# Reading an antibody interface with ThiS

The binder in this series covers a mixed surface on ThiS, a thiamine biosynthesis protein from Vibrionaceae: strands carrying hydrophobic and charged side chains, an acidic loop, and the end of a helix with the loop that follows it. The binder is an antibody Fv made of two chains, VH and VL. All structures here are predicted, and effects on binding are computed from them rather than measured.

ThiS sequence: MTTTTAIQIRVNDKPVEIPADDTTLSALLTQLAMPLDATAVALNDEIVARSAWDATVLSAGDRIALFQAIAGG

Starting Fv: VH: EVQLVQSGAEVKKPGESLKISCKGSGYTDTIYNDGWVRQMPGKGLEWMGIINPDFDVTRYSPSFQGQVTISADKSITTAYLQWSSLKASDTAMYYCARKGVGLAGTKFALWGQGTLVTVSS VL: DIVMTQTPLSSPVTLGQPASISCRSSQSLVTSSGFNRLSWLQQRPGQPPRLLIYEASNRASGVPDRFSGSGAGTDFTLKISRVEAEDVGVYYCMQLLEIPNTFGGGTKVEIK

Co-folded model of the target and the binder:
Amino acid sequence: MTTTTAIQIRVNDKPVEIPADDTTLSALLTQLAMPLDATAVALNDEIVARSAWDATVLSAGDRIALFQAIAGG
Amino acid sequence: EVQLVQSGAEVKKPGESLKISCKGSGYTDTIYNDGWVRQMPGKGLEWMGIINPDFDVTRYSPSFQGQVTISADKSITTAYLQWSSLKASDTAMYYCARKGVGLAGTKFALWGQGTLVTVSS
Amino acid sequence: DIVMTQTPLSSPVTLGQPASISCRSSQSLVTSSGFNRLSWLQQRPGQPPRLLIYEASNRASGVPDRFSGSGAGTDFTLKISRVEAEDVGVYYCMQLLEIPNTFGGGTKVEIK
Repeated sequence: MTTTTAIQIRVNDKPVEIPADDTTLSALLTQLAMPLDATAVALNDEIVARSAWDATVLSAGDRIALFQAIAGG
Repeated sequence: EVQLVQSGAEVKKPGESLKISCKGSGYTDTIYNDGWVRQMPGKGLEWMGIINPDFDVTRYSPSFQGQVTISADKSITTAYLQWSSLKASDTAMYYCARKGVGLAGTKFALWGQGTLVTVSS
Repeated sequence: DIVMTQTPLSSPVTLGQPASISCRSSQSLVTSSGFNRLSWLQQRPGQPPRLLIYEASNRASGVPDRFSGSGAGTDFTLKISRVEAEDVGVYYCMQLLEIPNTFGGGTKVEIK
């Protein structure tokens, strides 16, 4: 066991510490219990498509906005 | 260190309503999830559902969807489990558990002491 | 839903001898980052569940090193290297990969 480096991000303006070696958007969203098929995500004010969440790696200081993914009728 | 303290044991009759609580204490204002687990007498653990009060998300196991209501009051770090009309088959021990996000998000590290609910005529 | 299957149902063990408990999931518990979302819980008689192992192999705070977890994907094992009287109870695996989270059926460890 070694000291685990953590990075701090913000999720809807709340601070969250995550391990530096487990930093994907998909990991974060699952831990928040978000309904993945009904959630929209912006990373630093840019929308991230659901297909990219597994590959999107977060960095210290990143700002994540989560909101309802209502695309209209 | 954060503890989860549940409300006391309840003895109820079928058809009555009930709301039990699970309060966190001694911990800072962070994002977390509170889950509820049922254990019927002599049986294993059953996951009932989870709430994330910071995002107004409540998720239920299919077996419990529509059977109970999970809610929370984040300002007092308290989660609730409630029934509008109890049945004798609701007799069980009910546990709450808390999971964080990020570093604390991979495990339910904190468990309440349990609330025994007895429903009998 | 992910089904968790534990074996054996009961594990009577001579004091000081090892115990081994198996947990199998109906689908892989590994995340895209390579982490296994599997926990082991201990429930002593008359007590609430207690976290023993998280992420398949990490001991929770205060858990003695005679407890170890191993495995990946769909097959996981909890071992107690030398069973002590205080280890009597029921052990559950739990998957945290997806909601609804689900438990194994439990394995009772008892001294014979």

Numbering runs sequentially along each chain. Each variant is compared with the parent sequence, the best design up to that point.

## 1. VH Gly102Ala

What does adding a methyl group to CDR-H3 do? The modelled interface improves greatly, and VH Gly102Ala enters the parent sequence. Glycine's backbone hydrogen bond to ThiS Gln31 gives way to alanine packing against ThiS Glu17, while VH Ile31 gains contact with ThiS Val16. The added packing may explain the gain in this setting.

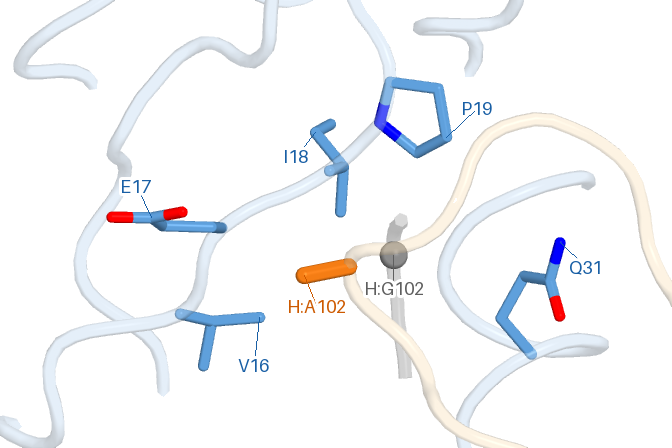
VH Gly102Ala, with the old residue in gray, the new in orange, and ThiS Val16, Glu17, Ile18, Pro19 and Gln31 in blue. Each close-up shows one of several predicted models, with close polar atoms joined by dashes; the description keeps to bonds found in a majority of the models.

## 2. VH Thr106Glu

How does an acid fare farther along CDR-H3? VH Thr106Glu ranks far worse. Threonine hydrogen-bonds to ThiS Gln31, whereas glutamate finds no lasting partner. A charge is costly to strip of water, and here it probably earns nothing in return.

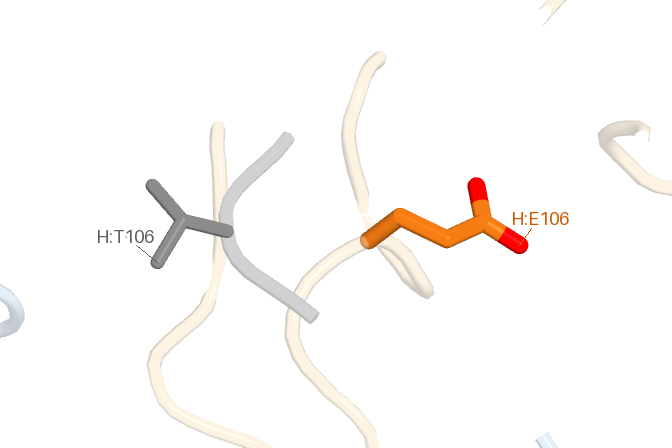
VH Thr106Glu, with the old binder laid onto the new pose and no ThiS residue near enough to draw.

## 3. VL Arg37Glu

What follows a charge reversal in CDR-L1? With VL Arg37Glu, the modelled interface deteriorates sharply. Arginine forms a salt bridge with ThiS Asp22, and the variant has no reliably predicted pose. Glutamate presumably turns that attraction into repulsion.

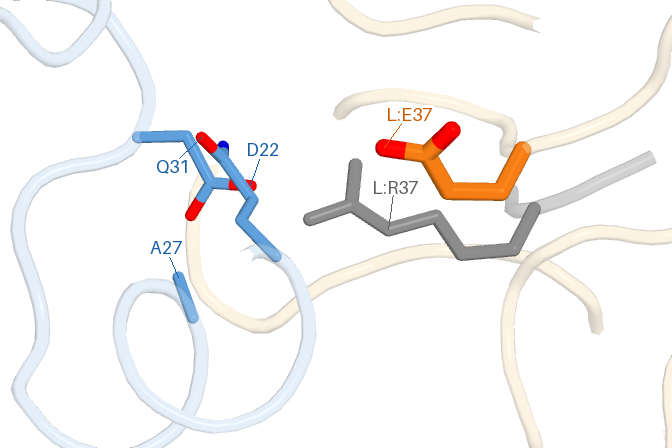
VL Arg37Glu with ThiS Asp22, Ala27 and Gln31.

## 4. VL Leu97Pro

What happens when proline enters CDR-L3? This variant ranks much worse. Leucine and proline both only graze ThiS Thr30, so the contacts do not explain the result. Proline's restricted backbone may disturb the loop.

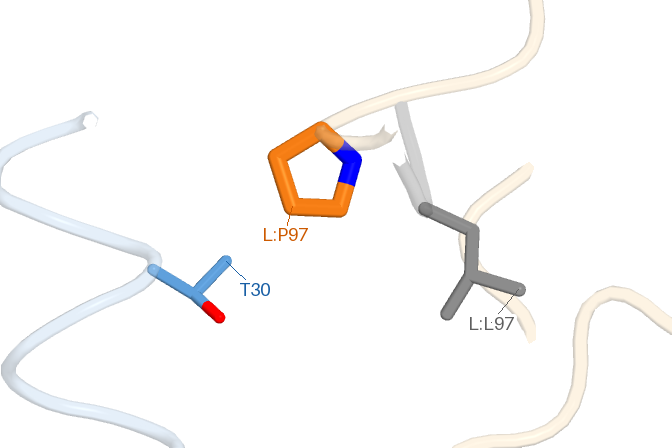
VL Leu97Pro near ThiS Thr30, with the old binder laid onto the new pose.

## 5. VH Val101Tyr

How does an aromatic ring compare with valine in CDR-H3? VH Val101Tyr ranks far below the parent sequence. Valine rests against ThiS Gln31 and Leu32, but tyrosine holds no steady contact, perhaps because it is too large for the space. Gains elsewhere, including a hydrogen bond from VH Lys99 to the ThiS Gln31 backbone, do not compensate.

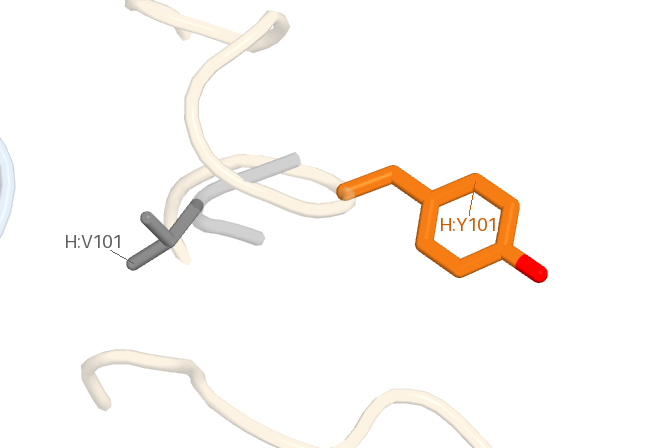
VH Val101Tyr, with the old binder laid onto the new pose and no ThiS residue within drawing range.

## 6. VH Asn33Tyr

And what of tyrosine in CDR-H1? The modelled interface deteriorates markedly with VH Asn33Tyr. Asparagine hydrogen-bonds to the backbone of ThiS Gln31, while tyrosine lies against ThiS Leu32 and bonds to that backbone instead. The pose shifts, and VH Asn52 loses its own bond there. A new contact can evidently come at the price of the surrounding fit.

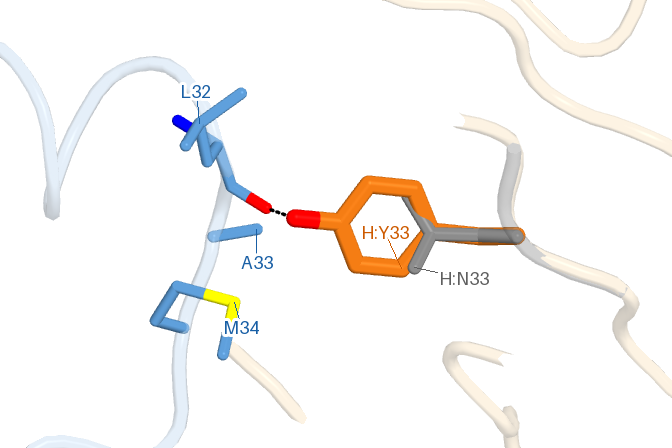
VH Asn33Tyr with ThiS Leu32, Ala33 and Met34, the old binder overlaid on the new pose.

## 7. VH Asp54Lys

What does exchanging an acid for a base do in CDR-H2? VH Asp54Lys ranks far worse, and its placement becomes uncertain. Aspartate only brushes ThiS Lys14 in the parent sequence, so the likelier problem is the new positive charge near that lysine.

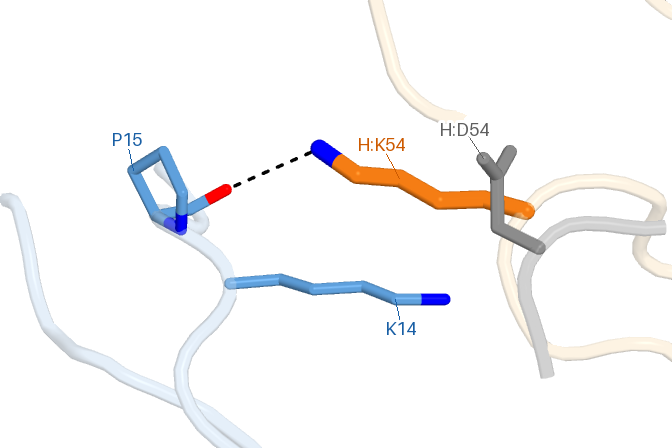
VH Asp54Lys with ThiS Lys14 and Pro15.

## 8. VH Asp54Thr, Arg59Glu and Thr106Ile; VL Phe35Leu

How do these mutations in CDR-H2, CDR-H3 and CDR-L1 act together? The variant ranks much worse and yields no dependable pose. In the parent sequence, VH Arg59 bonds to the backbone of ThiS Ala33 and Met34, VH Thr106 bonds to ThiS Gln31, and VL Phe35 covers ThiS Asp21 and Asp22. All these side chains change along with the peripheral VH Asp54, so no single mutation can be blamed.

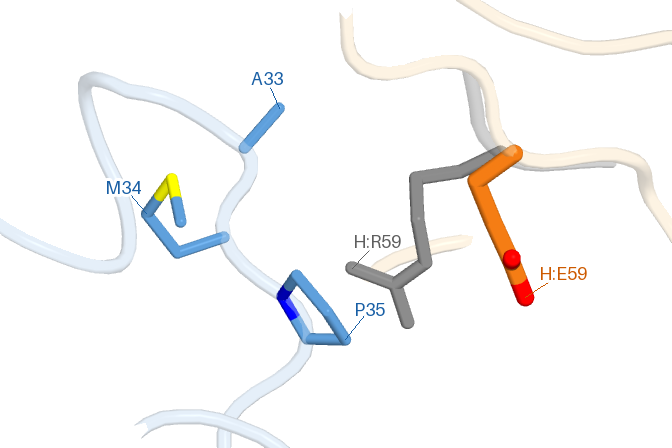
VH Arg59Glu with ThiS Ala33, Met34 and Pro35, the variant laid onto the earlier pose.

## 9. VL Arg37Met

What if the CDR-L1 arginine becomes neutral? VL Arg37Met also ranks far worse, with no trustworthy placement. Methionine keeps much of the length but cannot form the salt bridge with ThiS Asp22. Taken with the glutamate variant, this suggests that the positive charge itself matters.

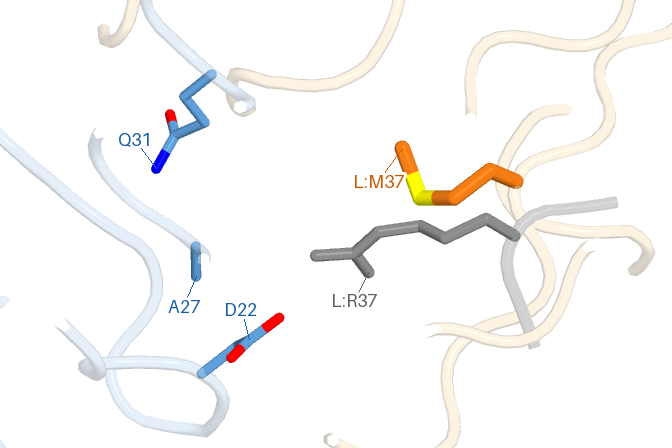
VL Arg37Met with ThiS Asp22, Ala27 and Gln31.

## 10. VH Asn33Leu

How does a nonpolar side chain of similar size compare with the CDR-H1 asparagine? VH Asn33Leu makes the modelled interface much worse. Its side chain cannot bond to the ThiS Gln31 backbone and finds no stable alternative. The pose shifts, and VH Val101 loses its packing against that glutamine. Size alone appears insufficient here.

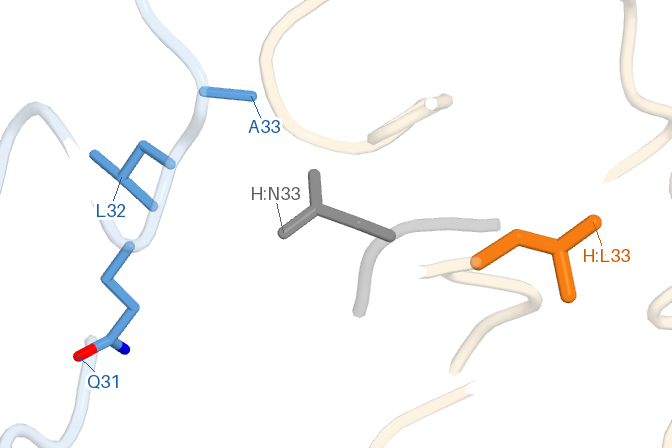
VH Asn33Leu with ThiS Gln31, Leu32 and Ala33.

## 11. VH Asn33Trp

What about tryptophan, which is large and can donate a hydrogen bond? VH Asn33Trp ranks far worse. It bonds to the ThiS Leu32 backbone and leans on ThiS Leu32 and Ala33, but again the pose moves and VH Asn52 loses its bond. Tyrosine, leucine and tryptophan together suggest a need for a compact polar side chain.

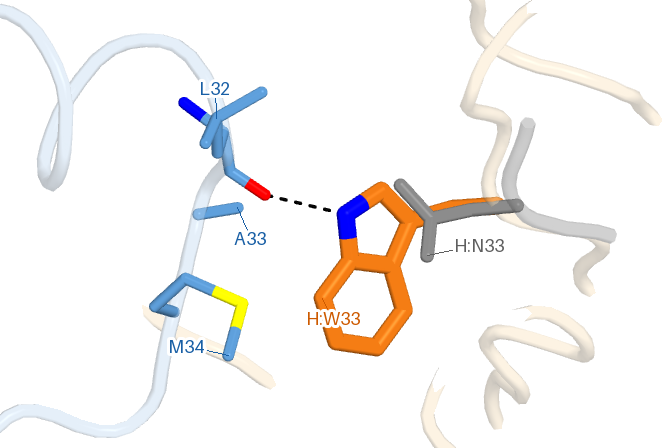
VH Asn33Trp with ThiS Leu32, Ala33 and Met34, the old binder overlaid on the new pose.

## 12. VH Thr106Trp

What does tryptophan do in CDR-H3? The modelled interface improves, and VH Thr106Trp joins VH Gly102Ala in the parent sequence. Threonine's hydrogen bond to ThiS Gln31 is replaced by packing across ThiS Ala27, Thr30 and Gln31. VH Phe55 also reaches ThiS Val16, and the VH Val101 backbone bonds to ThiS Gln31. Unlike glutamate, the broad ring seems to repay the lost bond by covering the helix face.

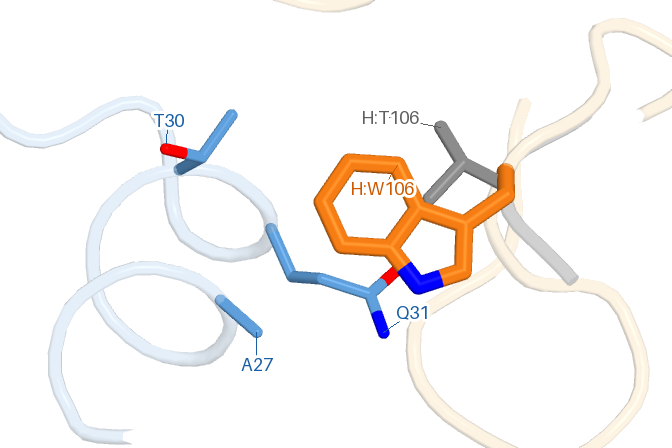
VH Thr106Trp with ThiS Ala27, Thr30 and Gln31.

## 13. VH Asn33Leu and Trp106Thr; VL Phe35Ile and Leu96Asp

What results from changing the first and third CDRs of both chains? The variant ranks far worse, in a shifted pose. Neither new VH residue holds on to ThiS. VL Ile35 still meets ThiS Asp21 and Asp22, and VL Asp96, like the leucine before it, only skims ThiS Thr30. Earlier comparisons make both VH mutations plausible causes, though the VL effects cannot be separated.

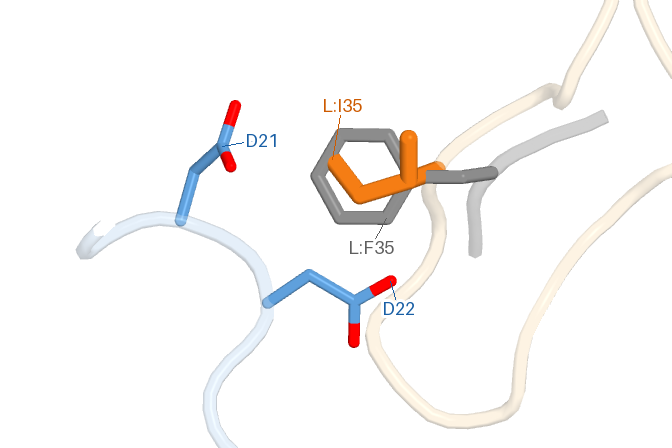
VL Phe35Ile with ThiS Asp21 and Asp22.

## 14. VH Ile31Leu and Phe55Ser; VL Thr31Lys and Phe35His

Where does this combination in CDR-H1, CDR-H2 and CDR-L1 land? It ranks much worse, leaving the pose unresolved. In the parent sequence, VH Ile31 meets ThiS Val16, and VH Phe55 spans ThiS Val11, Lys14, Val16 and Leu32. Both VL positions lie by ThiS Asp22. Serine probably covers the hydrophobic patch poorly, but its share of the loss is not isolated.

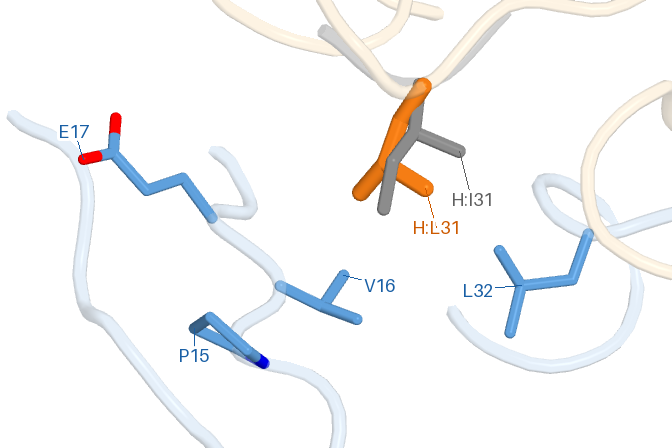
VH Ile31Leu with ThiS Pro15, Val16, Glu17 and Leu32, the variant laid onto the earlier pose.

## 15. VH Phe55Val

What if the CDR-H2 phenylalanine shrinks but stays hydrophobic? The modelled interface deteriorates severely, and VH Phe55Val has no convincing pose. Valine probably lacks the reach to bridge ThiS Val11, Lys14 and Val16 on the strands and ThiS Leu32 on the helix.

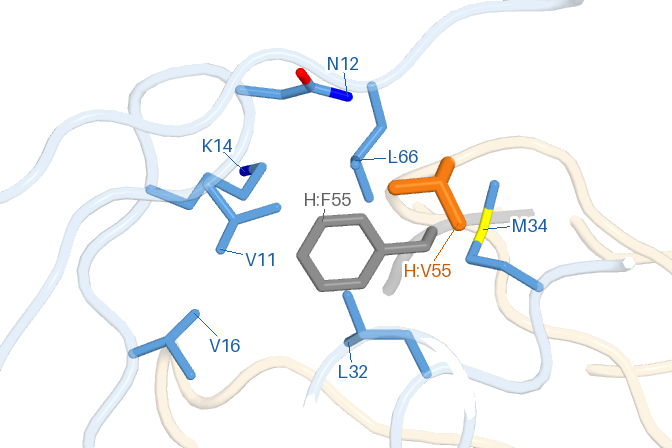
VH Phe55Val with ThiS Val11, Asn12, Lys14, Val16, Leu32, Met34 and Leu66.

## 16. VH Asp54Gln, Thr58Ile and Ala102Gly; VL Thr31Ser

What happens when glycine returns to CDR-H3 alongside mutations in CDR-H2 and CDR-L1? The variant ranks better, and all four mutations pass into the parent sequence. Where alanine packs against ThiS Glu17, VH Gly102 makes a backbone-to-backbone hydrogen bond with it. VH Gln54 stays marginal to ThiS Lys14, and neither VH Ile58 nor VL Ser31 keeps a steady contact.

Elsewhere, VH Leu103 gains ThiS Ala6, VL Ser32 trades a bond to the ThiS Asp54 backbone for one to ThiS Thr24, and VH Asn52 loses its bond to ThiS Leu32. No mutation can take sole credit, though alanine's earlier advantage may depend on the surrounding sequence.

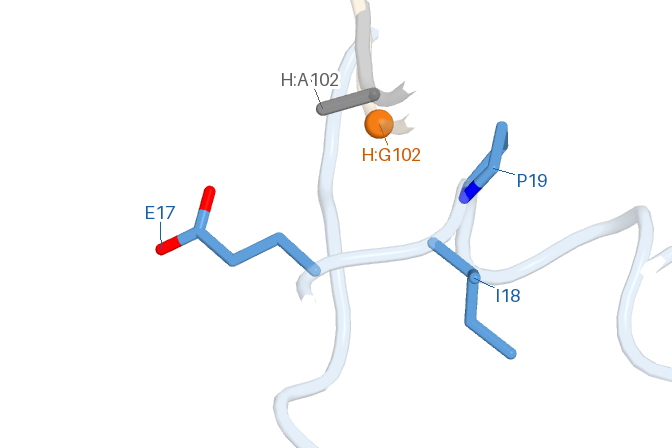
VH Ala102Gly with ThiS Glu17, Ile18 and Pro19.

## 17. VH Asn52Met, Phe55Met, Val57Ile and Gly102Ala

How does that alanine fare with a reworked CDR-H2? This variant ranks far worse and cannot be placed with confidence. It alters the VH Phe55 ring, the VH Val57 side chain against ThiS Ala33 and Met34, the lightly engaged VH Asn52, and the glycine bonded to ThiS Glu17. Loss of the ring would fit the valine result, but the other mutations may contribute.

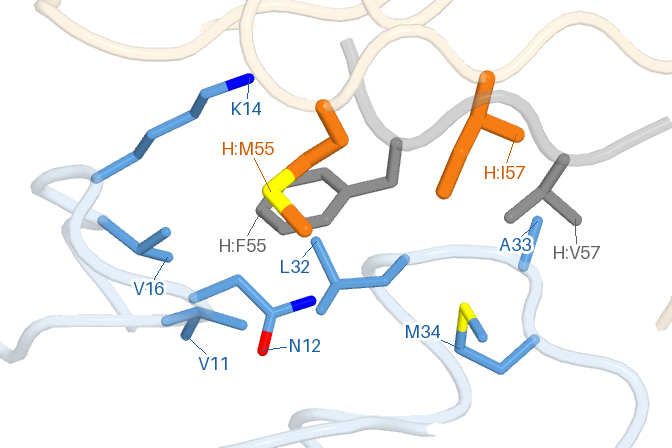
VH Phe55Met and Val57Ile with ThiS Val11, Asn12, Lys14, Val16, Leu32, Ala33 and Met34.

## What ThiS wants from a binder

Variant 16 is the best overall, ranking far above the start with a confidently predicted interface. It differs from the start by VH Asp54Gln, Thr58Ile and Thr106Trp, and VL Thr31Ser.

Final Fv: VH: EVQLVQSGAEVKKPGESLKISCKGSGYTDTIYNDGWVRQMPGKGLEWMGIINPQFDVIRYSPSFQGQVTISADKSITTAYLQWSSLKASDTAMYYCARKGVGLAGWKFALWGQGTLVTVSS VL: DIVMTQTPLSSPVTLGQPASISCRSSQSLVSSSGFNRLSWLQQRPGQPPRLLIYEASNRASGVPDRFSGSGAGTDFTLKISRVEAEDVGVYYCMQLLEIPNTFGGGTKVEIK

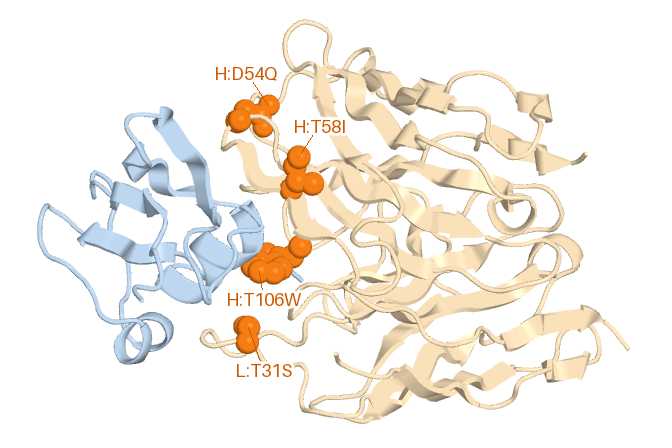
The final complex, with ThiS in pale blue, the Fv in pale orange and side chains that differ from the start as orange spheres.

Around the ThiS helix, the predictions favor a compact polar VH Asn33 bonding to the ThiS Gln31 backbone, a small hydrophobic VH Val101, and a broad VH Trp106 over ThiS Ala27, Thr30 and Gln31. They also favor an aromatic VH Phe55 spanning strands and helix, and a positive VL Arg37 opposite ThiS Asp22. VH Arg59, VH Leu103, VL Phe35 and a small residue at VH position 102 add further contacts, though their requirements are less clear.

The predictions argue against bulky or nonpolar replacements for VH Asn33, tyrosine at VH 101, shrinking VH Phe55 and removing the charge of VL Arg37. They likewise disfavor lysine at VH 54, glutamate at VH 106 and proline at VL 97.